The target is a lipocalin-like domain-containing protein from Prevotellaceae: MFTSCGDDDSKTDDSQSWICGKWDVSVDVTNYENNKVVEHRTDRKGTAKFERNGTLSGFEDFTKWKLTANTLTVSGSKGNVSEKTFNISTDANNQIFTFTEEIETLKTNDSTSANGKIEKKCIKVYVFRKDYTYSSNKQ

The starting design is a 75-residue minibinder: MVEKFRFNRPLTWEDADKVAEELKKEYPGYKAELMQIFREEGTTWKIYLVDENGKRILVLVYDSNGKLKKKKLLQ

Folding the sequences together gives this model.
């Protein structure tokens, strides 16, 4: 449920309104095998849109968002996307917010592997930058 | 798209952005996904156009010297 969001100016606290709008999304991806970097890439994923009604588009398959303090929860009904929660950090002017996702995949006792164990880790740093060139005629 | 997509040096993000903007002029209504991929042999790039559902419809692949190795309409 929204109390306030986006372009609305409310007498109640608009603590969530800064996130409404369009954001350019990039992801710095680092893949490790046995503590060694095996791939590093930067993906720019286009523009995500956070709408006042809690609708989210342009960020993976998520269709809904909720922000409570610095905790961003995203979820969706498209393809039954699971709910994810991220702790976000913002810059002083709310023009950039970031969060990190760490995914560890342990592969142990692989009977076909010579050393029997491969530890895989993926660190993703998401960077959302406000996209005012797309969303407005601010000149 | 010959000169606008031709490079004789490794691409920068500015170069990739310009390629993406030119592609969006040719295919209005699509958005771009850009990948800068770092490997020991050098930095390569992929530029995708995606439709409103996130499906990739076109890919451009640049090698570490900025040569366009692939431009393909995807299914």
């Amino acid at each position: 449920m929204f109390t306030s969001c986006g372009d609305d100016d409310s007498k109640t606290d608009d603590s969530q309104s800064w996130i409404c709008g369009k954001w350019d999304v990039s992801v710095d991806v680092t893949n490790y095998e046995n503590n060694k970097v095996v791939e590093h890439r930067t993906d720019r994923k286009g523009t995500a849109k956070f709408e006042r009604n809690g609708t989210l588009s342009g960020f993976e398959d998520f269709t809904k968002w909720k922000l409570t303090a610095n905790t961003l929860t995203v979820s969706g009904s498209k393809g039954n996307v699971s709910e994810k929660t991220f702790n976000i950090s913002t810059d002083a002017n709310n023009q950039i917010f970031t969060f990190t996702e760490e995914i560890e995949t342990l592969k142990t006792n692989d009977s076909t592997s010579a050393n029997g164990k491969i530890e895989k880790k993926c660190i993703k740093v998401y960077v959302f930058r406000k996209d005012y060139t797309y969303s407005s005629n601010k000149q | 798209m010959v000169e606008k997509f031709r490079f004789n040096r490794p691409l920068t993000w500015e170069d990739a952005d310009k390629v993406a903007e030119e592609l969006k002029k040719e295919y209005p209504g699509y958005k771009a996904e850009l990948m800068q991929i770092f490997r020991e042999e050098g930095t390569t790039w992929k530029i995708y156009l995606v439709d409103e559902n996130g499906k990739r419809i076109l890919v451009l692949v640049y090698d570490s010297n900025g040569k366009l190795k692939k431009k393909k309409l995807l299914q």

The site is a target strand running from V38 to K45, together with the loop residue D61. The binder lays its first strand alongside it, with backbone hydrogen bonds from binder L34, Q36 and F38 to target R44, T42 and H40, respectively. The binder's first helix reaches the same stretch through W13 and D17.

Every structure and outcome here is computed, not measured in an assay. Each mutant carries one replacement and is compared with the baseline, the best design so far, which changes only when a mutant is predicted to beat it.

If the requirement is better predicted binding, does K31E qualify?

Binder K31, in the first strand, has no lasting contact with the target. The mutant does not qualify: predicted binding goes down, and no reliable bound arrangement emerges. No lost contact explains this, though reversing the charge may disturb the binder's own electrostatics.

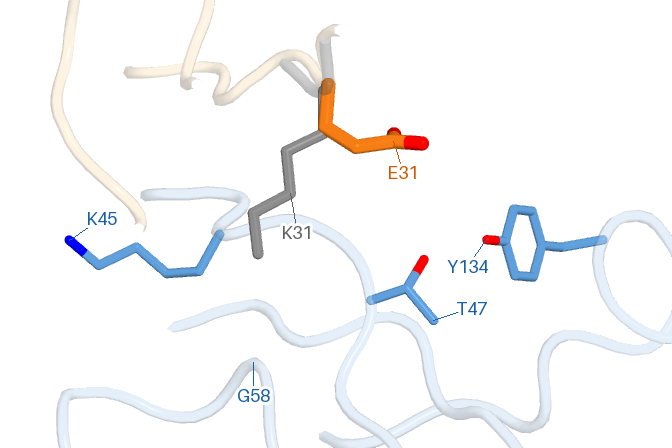
K31E laid onto the baseline's pose near target K45, T47, G58 and Y134, with the old side chain gray, the new one orange and target residues blue. The close-ups each come from a single predicted structure, whose polar contacts are dashed; the text follows the consensus of the predictions, so the two can differ.

Is L11P a predicted gain, a loss or a wash?

Binder L11 lies in a loop and makes no steady contact with the target. The prediction is a loss, with the binder's placement becoming uncertain. Proline restricts the backbone and removes an amide hydrogen, so it may unsettle the loop leading into the first helix.

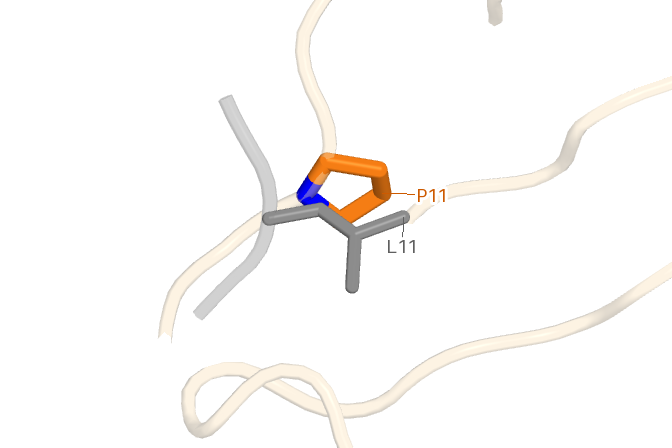
L11P laid onto the baseline's pose, with no target residue close enough to draw.

How does Q36K stack up against the baseline?

Binder Q36 shares a backbone hydrogen bond with target T42. The mutant comes out ahead in predicted binding and becomes the baseline. K36 makes the same bond and nothing new, so the contacts leave the gain unexplained.

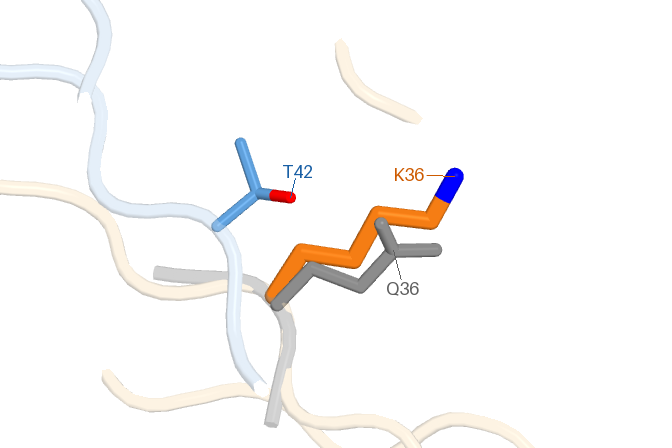
Q36K beside target T42.

Gain, loss or no change from E33Q?

Binder E33, in the first strand, only grazes target R44 and K45. A large loss is predicted, and the mutant has no dependable docked position. Glutamine is nearly the same shape as glutamate but neutral, which suggests that a negative charge near these two basic residues matters even without close contact.

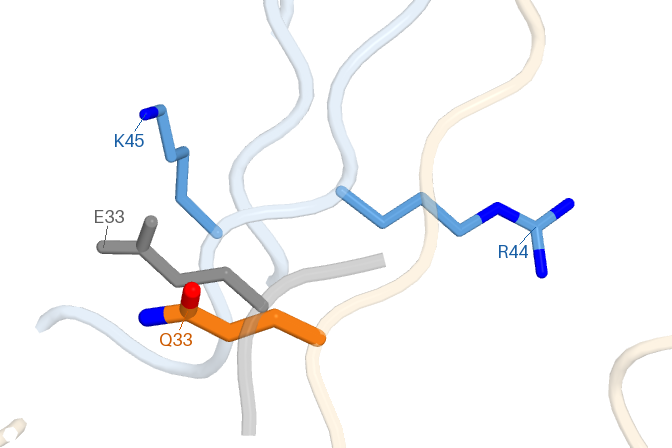
E33Q near target R44 and K45.

What does K36T do to the strength of the complex?

Binder K36 holds the backbone bond to target T42. The replacement greatly weakens the modelled complex, leaving its arrangement in doubt. Threonine generally suits strands and can make the same backbone bond, so the cause is unclear. Glutamine and lysine are both long and flexible, and a short, branched side chain may fit this position less well.

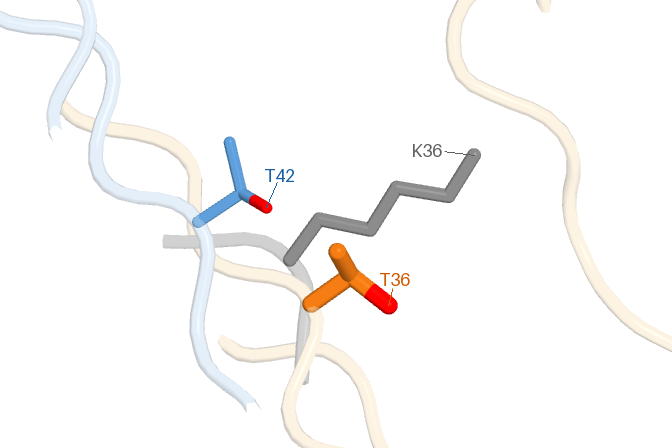
K36T beside target T42.

Is the L34W mutant expected to keep, gain or lose binding?

Binder L34 pairs through its backbone with target R44. The mutant is likely to lose a great deal of binding, and the binder cannot be placed with confidence. The much larger indole ring may crowd its surroundings and push the paired strands out of line.

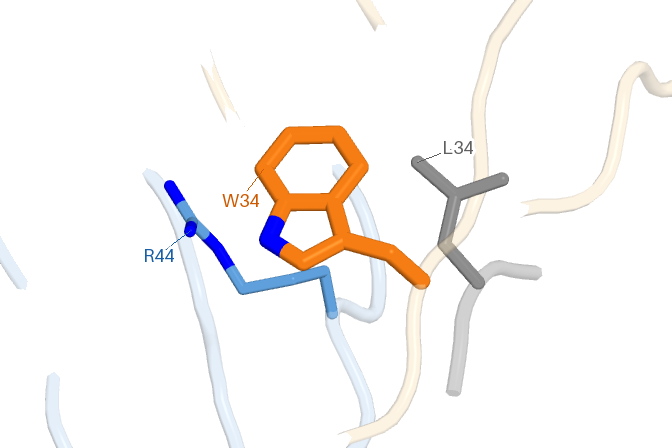
L34W beside target R44.

Does W13F make the cut as a predicted improvement?

Binder W13 rests against target T42 and R44 from the first helix. The mutant falls far short, with a steep drop in predicted binding and no trustworthy bound structure. Tryptophan offers a broad face to an arginine side chain, and the smaller ring of phenylalanine probably cannot cover the same patch.

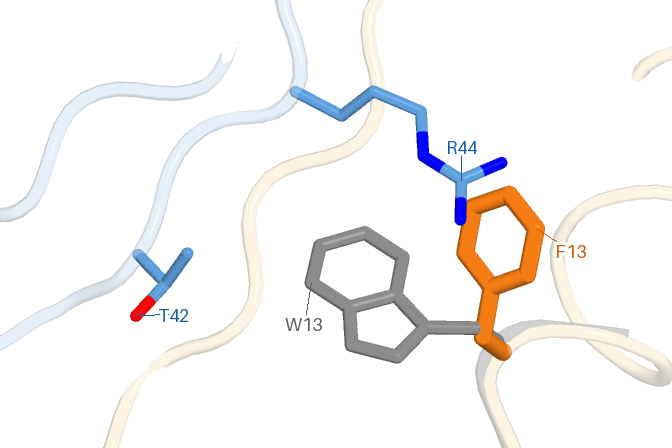
W13F laid onto the baseline's pose, with target T42 and R44.

Would M35R be a gain, a loss or a wash?

Binder M35, in the pairing strand, leans on target D43. The computed result is a gain, and M35R joins Q36K in the baseline. R35 forms a salt bridge with D43 and lies against both D43 and target R41. The new charge pair probably outweighs any repulsion from the nearby positive charge of R41.

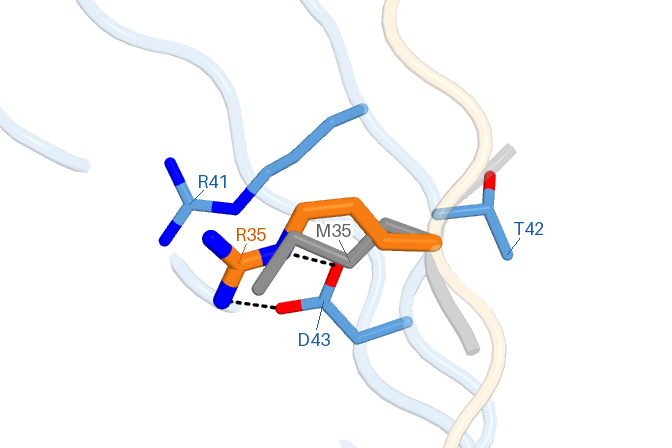
M35R with target R41, T42 and D43.

Where does F38Q stand relative to the baseline?

Binder F38 bonds to the backbone of target H40 and also nestles against that residue. The mutant is ahead in predicted binding, so F38Q is carried forward too. Q38 retains both interactions, and binder R39 now touches target E39. An aromatic ring appears unnecessary here, and the polar glutamine may let this end of the strand settle closer.

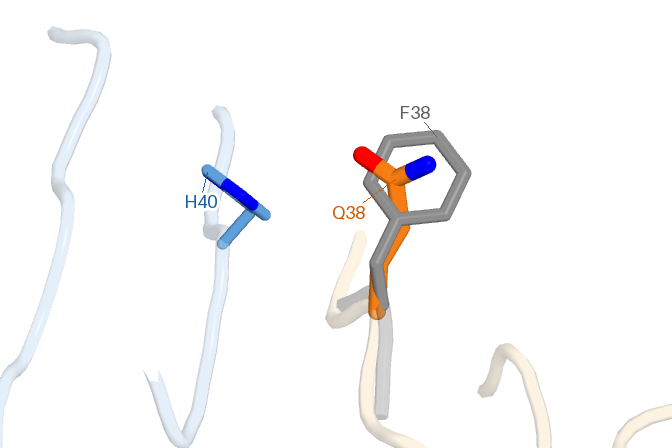
F38Q beside target H40.

Does I37K bring a gain, a loss or no change?

Binder I37 sits against target E39 and R41. No real change in binding is predicted, so the baseline stands. K37 touches only E39, and the binder shifts on the target. Between an acidic and a basic neighbor, a positive charge may gain about as much as it gives up.

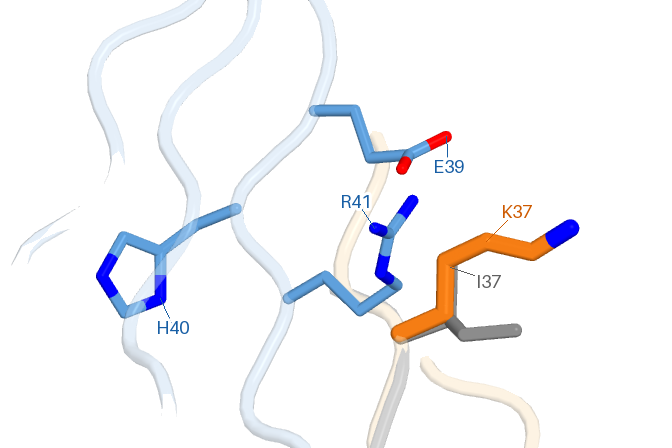
I37K with target E39, H40 and R41.

How does D17H affect the strength of the complex?

Binder D17, in the first helix, forms a salt bridge with target R44. Nothing notable happens to the predicted strength. H17 gives up the bridge and meets target Y134, while binder Q38 adds a hydrogen bond to target H40. These contacts may compensate, or the bridge may simply contribute little.

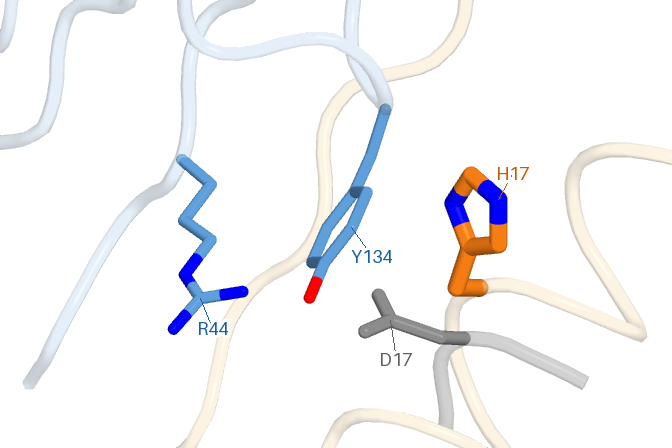
D17H with target R44 and Y134.

Should R56Q be expected to keep, gain or lose binding?

Binder R56, in a loop, sits close to target K45, which is also positive. The mutant is likely to keep about the same binding. Q56 has no lasting target contact. Removing the like-charge pair brings no evident benefit, perhaps because water already screens it.

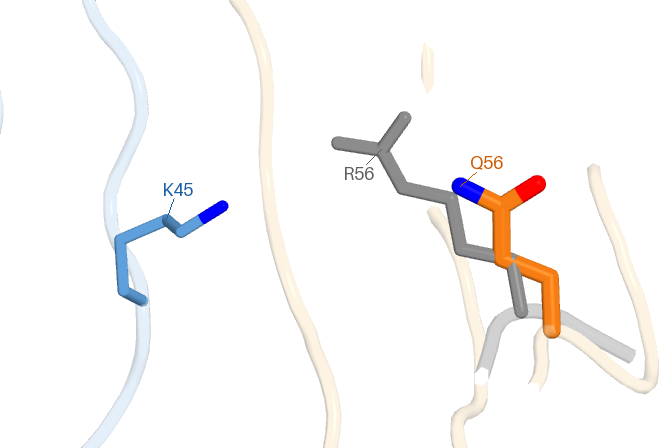
R56Q near target K45.

With improved binding as the bar, does D17N clear it?

The baseline still has the salt bridge between binder D17 and target R44. The mutant does not clear the bar, as predicted binding is flat. N17 merely brushes R44. Since both histidine and asparagine lose the bridge at no clear cost, it appears dispensable.

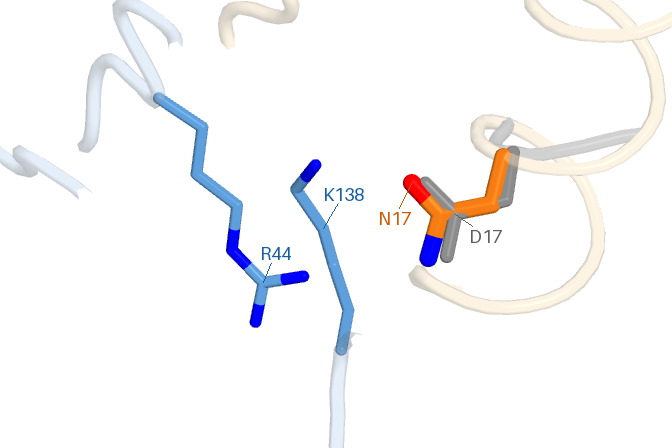
D17N with target R44 and K138.

Is I37V likely to be a gain, a loss or a wash?

The replacement trims one carbon from binder I37, which lies against target E39 and R41. The prediction is a wash. V37 reaches both residues and is branched like isoleucine, so the extra carbon seems to add little.

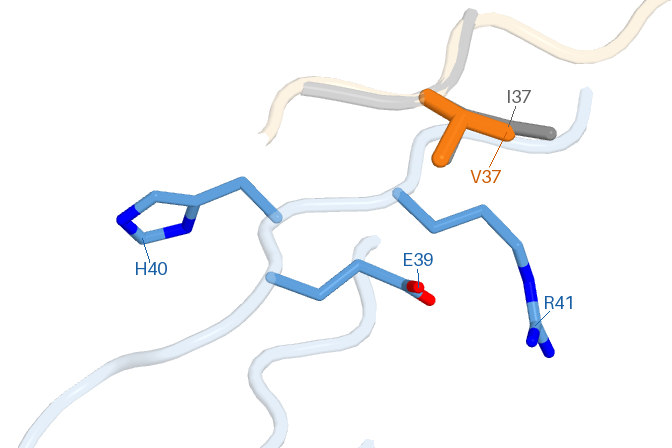
I37V with target E39, H40 and R41.

How does I37M compare with the baseline?

Here binder I37, with its contacts to target E39 and R41, gives way to an unbranched side chain. The two designs are roughly level in predicted binding. M37 touches R41 alone. Taken with lysine and valine, this suggests that the position depends on neither branching nor contact with both neighbors.

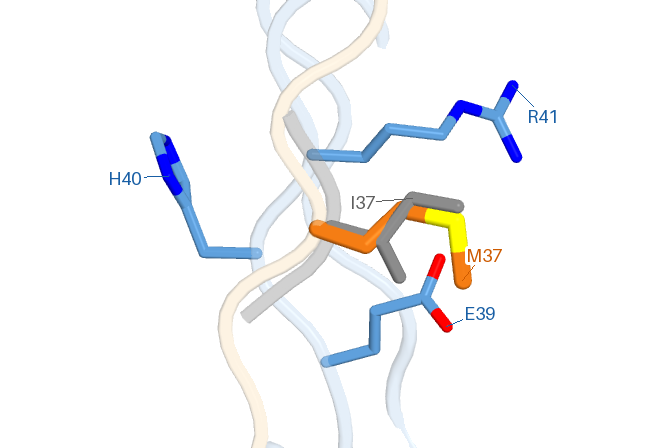
I37M with target E39, H40 and R41.

Gain, loss or no change with R39L?

Binder R39 lies along target E39 and forms a salt bridge with it. A loss is predicted, and the replacement is dropped. L39 still touches E39 but cannot pair with its charge, so the bridge is probably what makes arginine useful here.

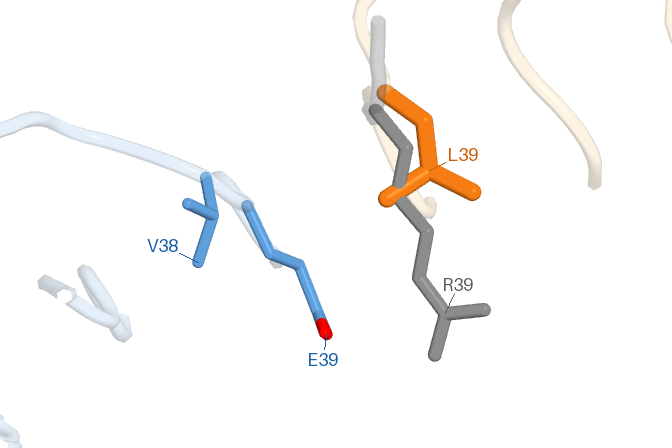
R39L with target V38 and E39.

The best design overall carries M35R, Q36K and F38Q, and is predicted to bind far better than the start, with a confidently modelled interface: MVEKFRFNRPLTWEDADKVAEELKKEYPGYKAELRKIQREEGTTWKIYLVDENGKRILVLVYDSNGKLKKKKLLQ

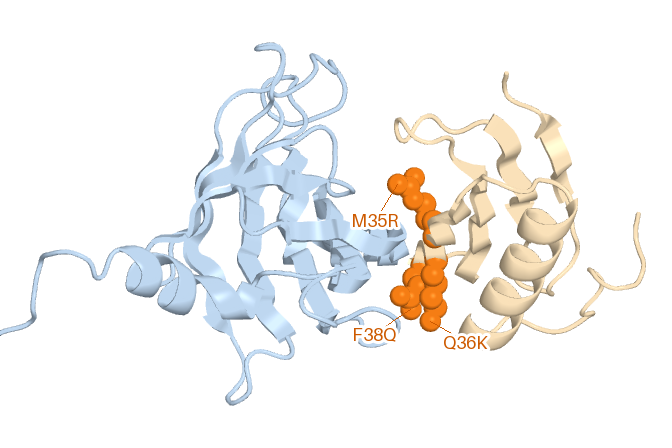
The whole final complex, with the target pale blue, the binder pale orange and the side chains that differ from the start as orange spheres.

What does this target want from a binder?

The predictions favor a strand paired with the target's own, with backbone bonds from binder positions 34, 36 and 38 to target R44, T42 and H40. Side chains matter at these positions too: leucine does better than tryptophan at 34, lysine better than glutamine or threonine at 36, and glutamine better than phenylalanine at 38.

They also favor complementary charges along that strand, with binder R35 meeting target D43, binder R39 meeting target E39, and the acidic binder E33 near target R44 and K45. From the helix, binder W13 supplies a large aromatic face to target T42 and R44. Binder positions 17, 37 and 56 tolerate the replacements tried, without a predicted benefit.

The changes predicted to cost most are neutralizing binder E33, shrinking W13, enlarging L34 and putting threonine at 36. Leucine at 39 is also disfavored, as are proline at 11 and glutamate at 31, even though the original residues at those last two positions make no steady contact with the target.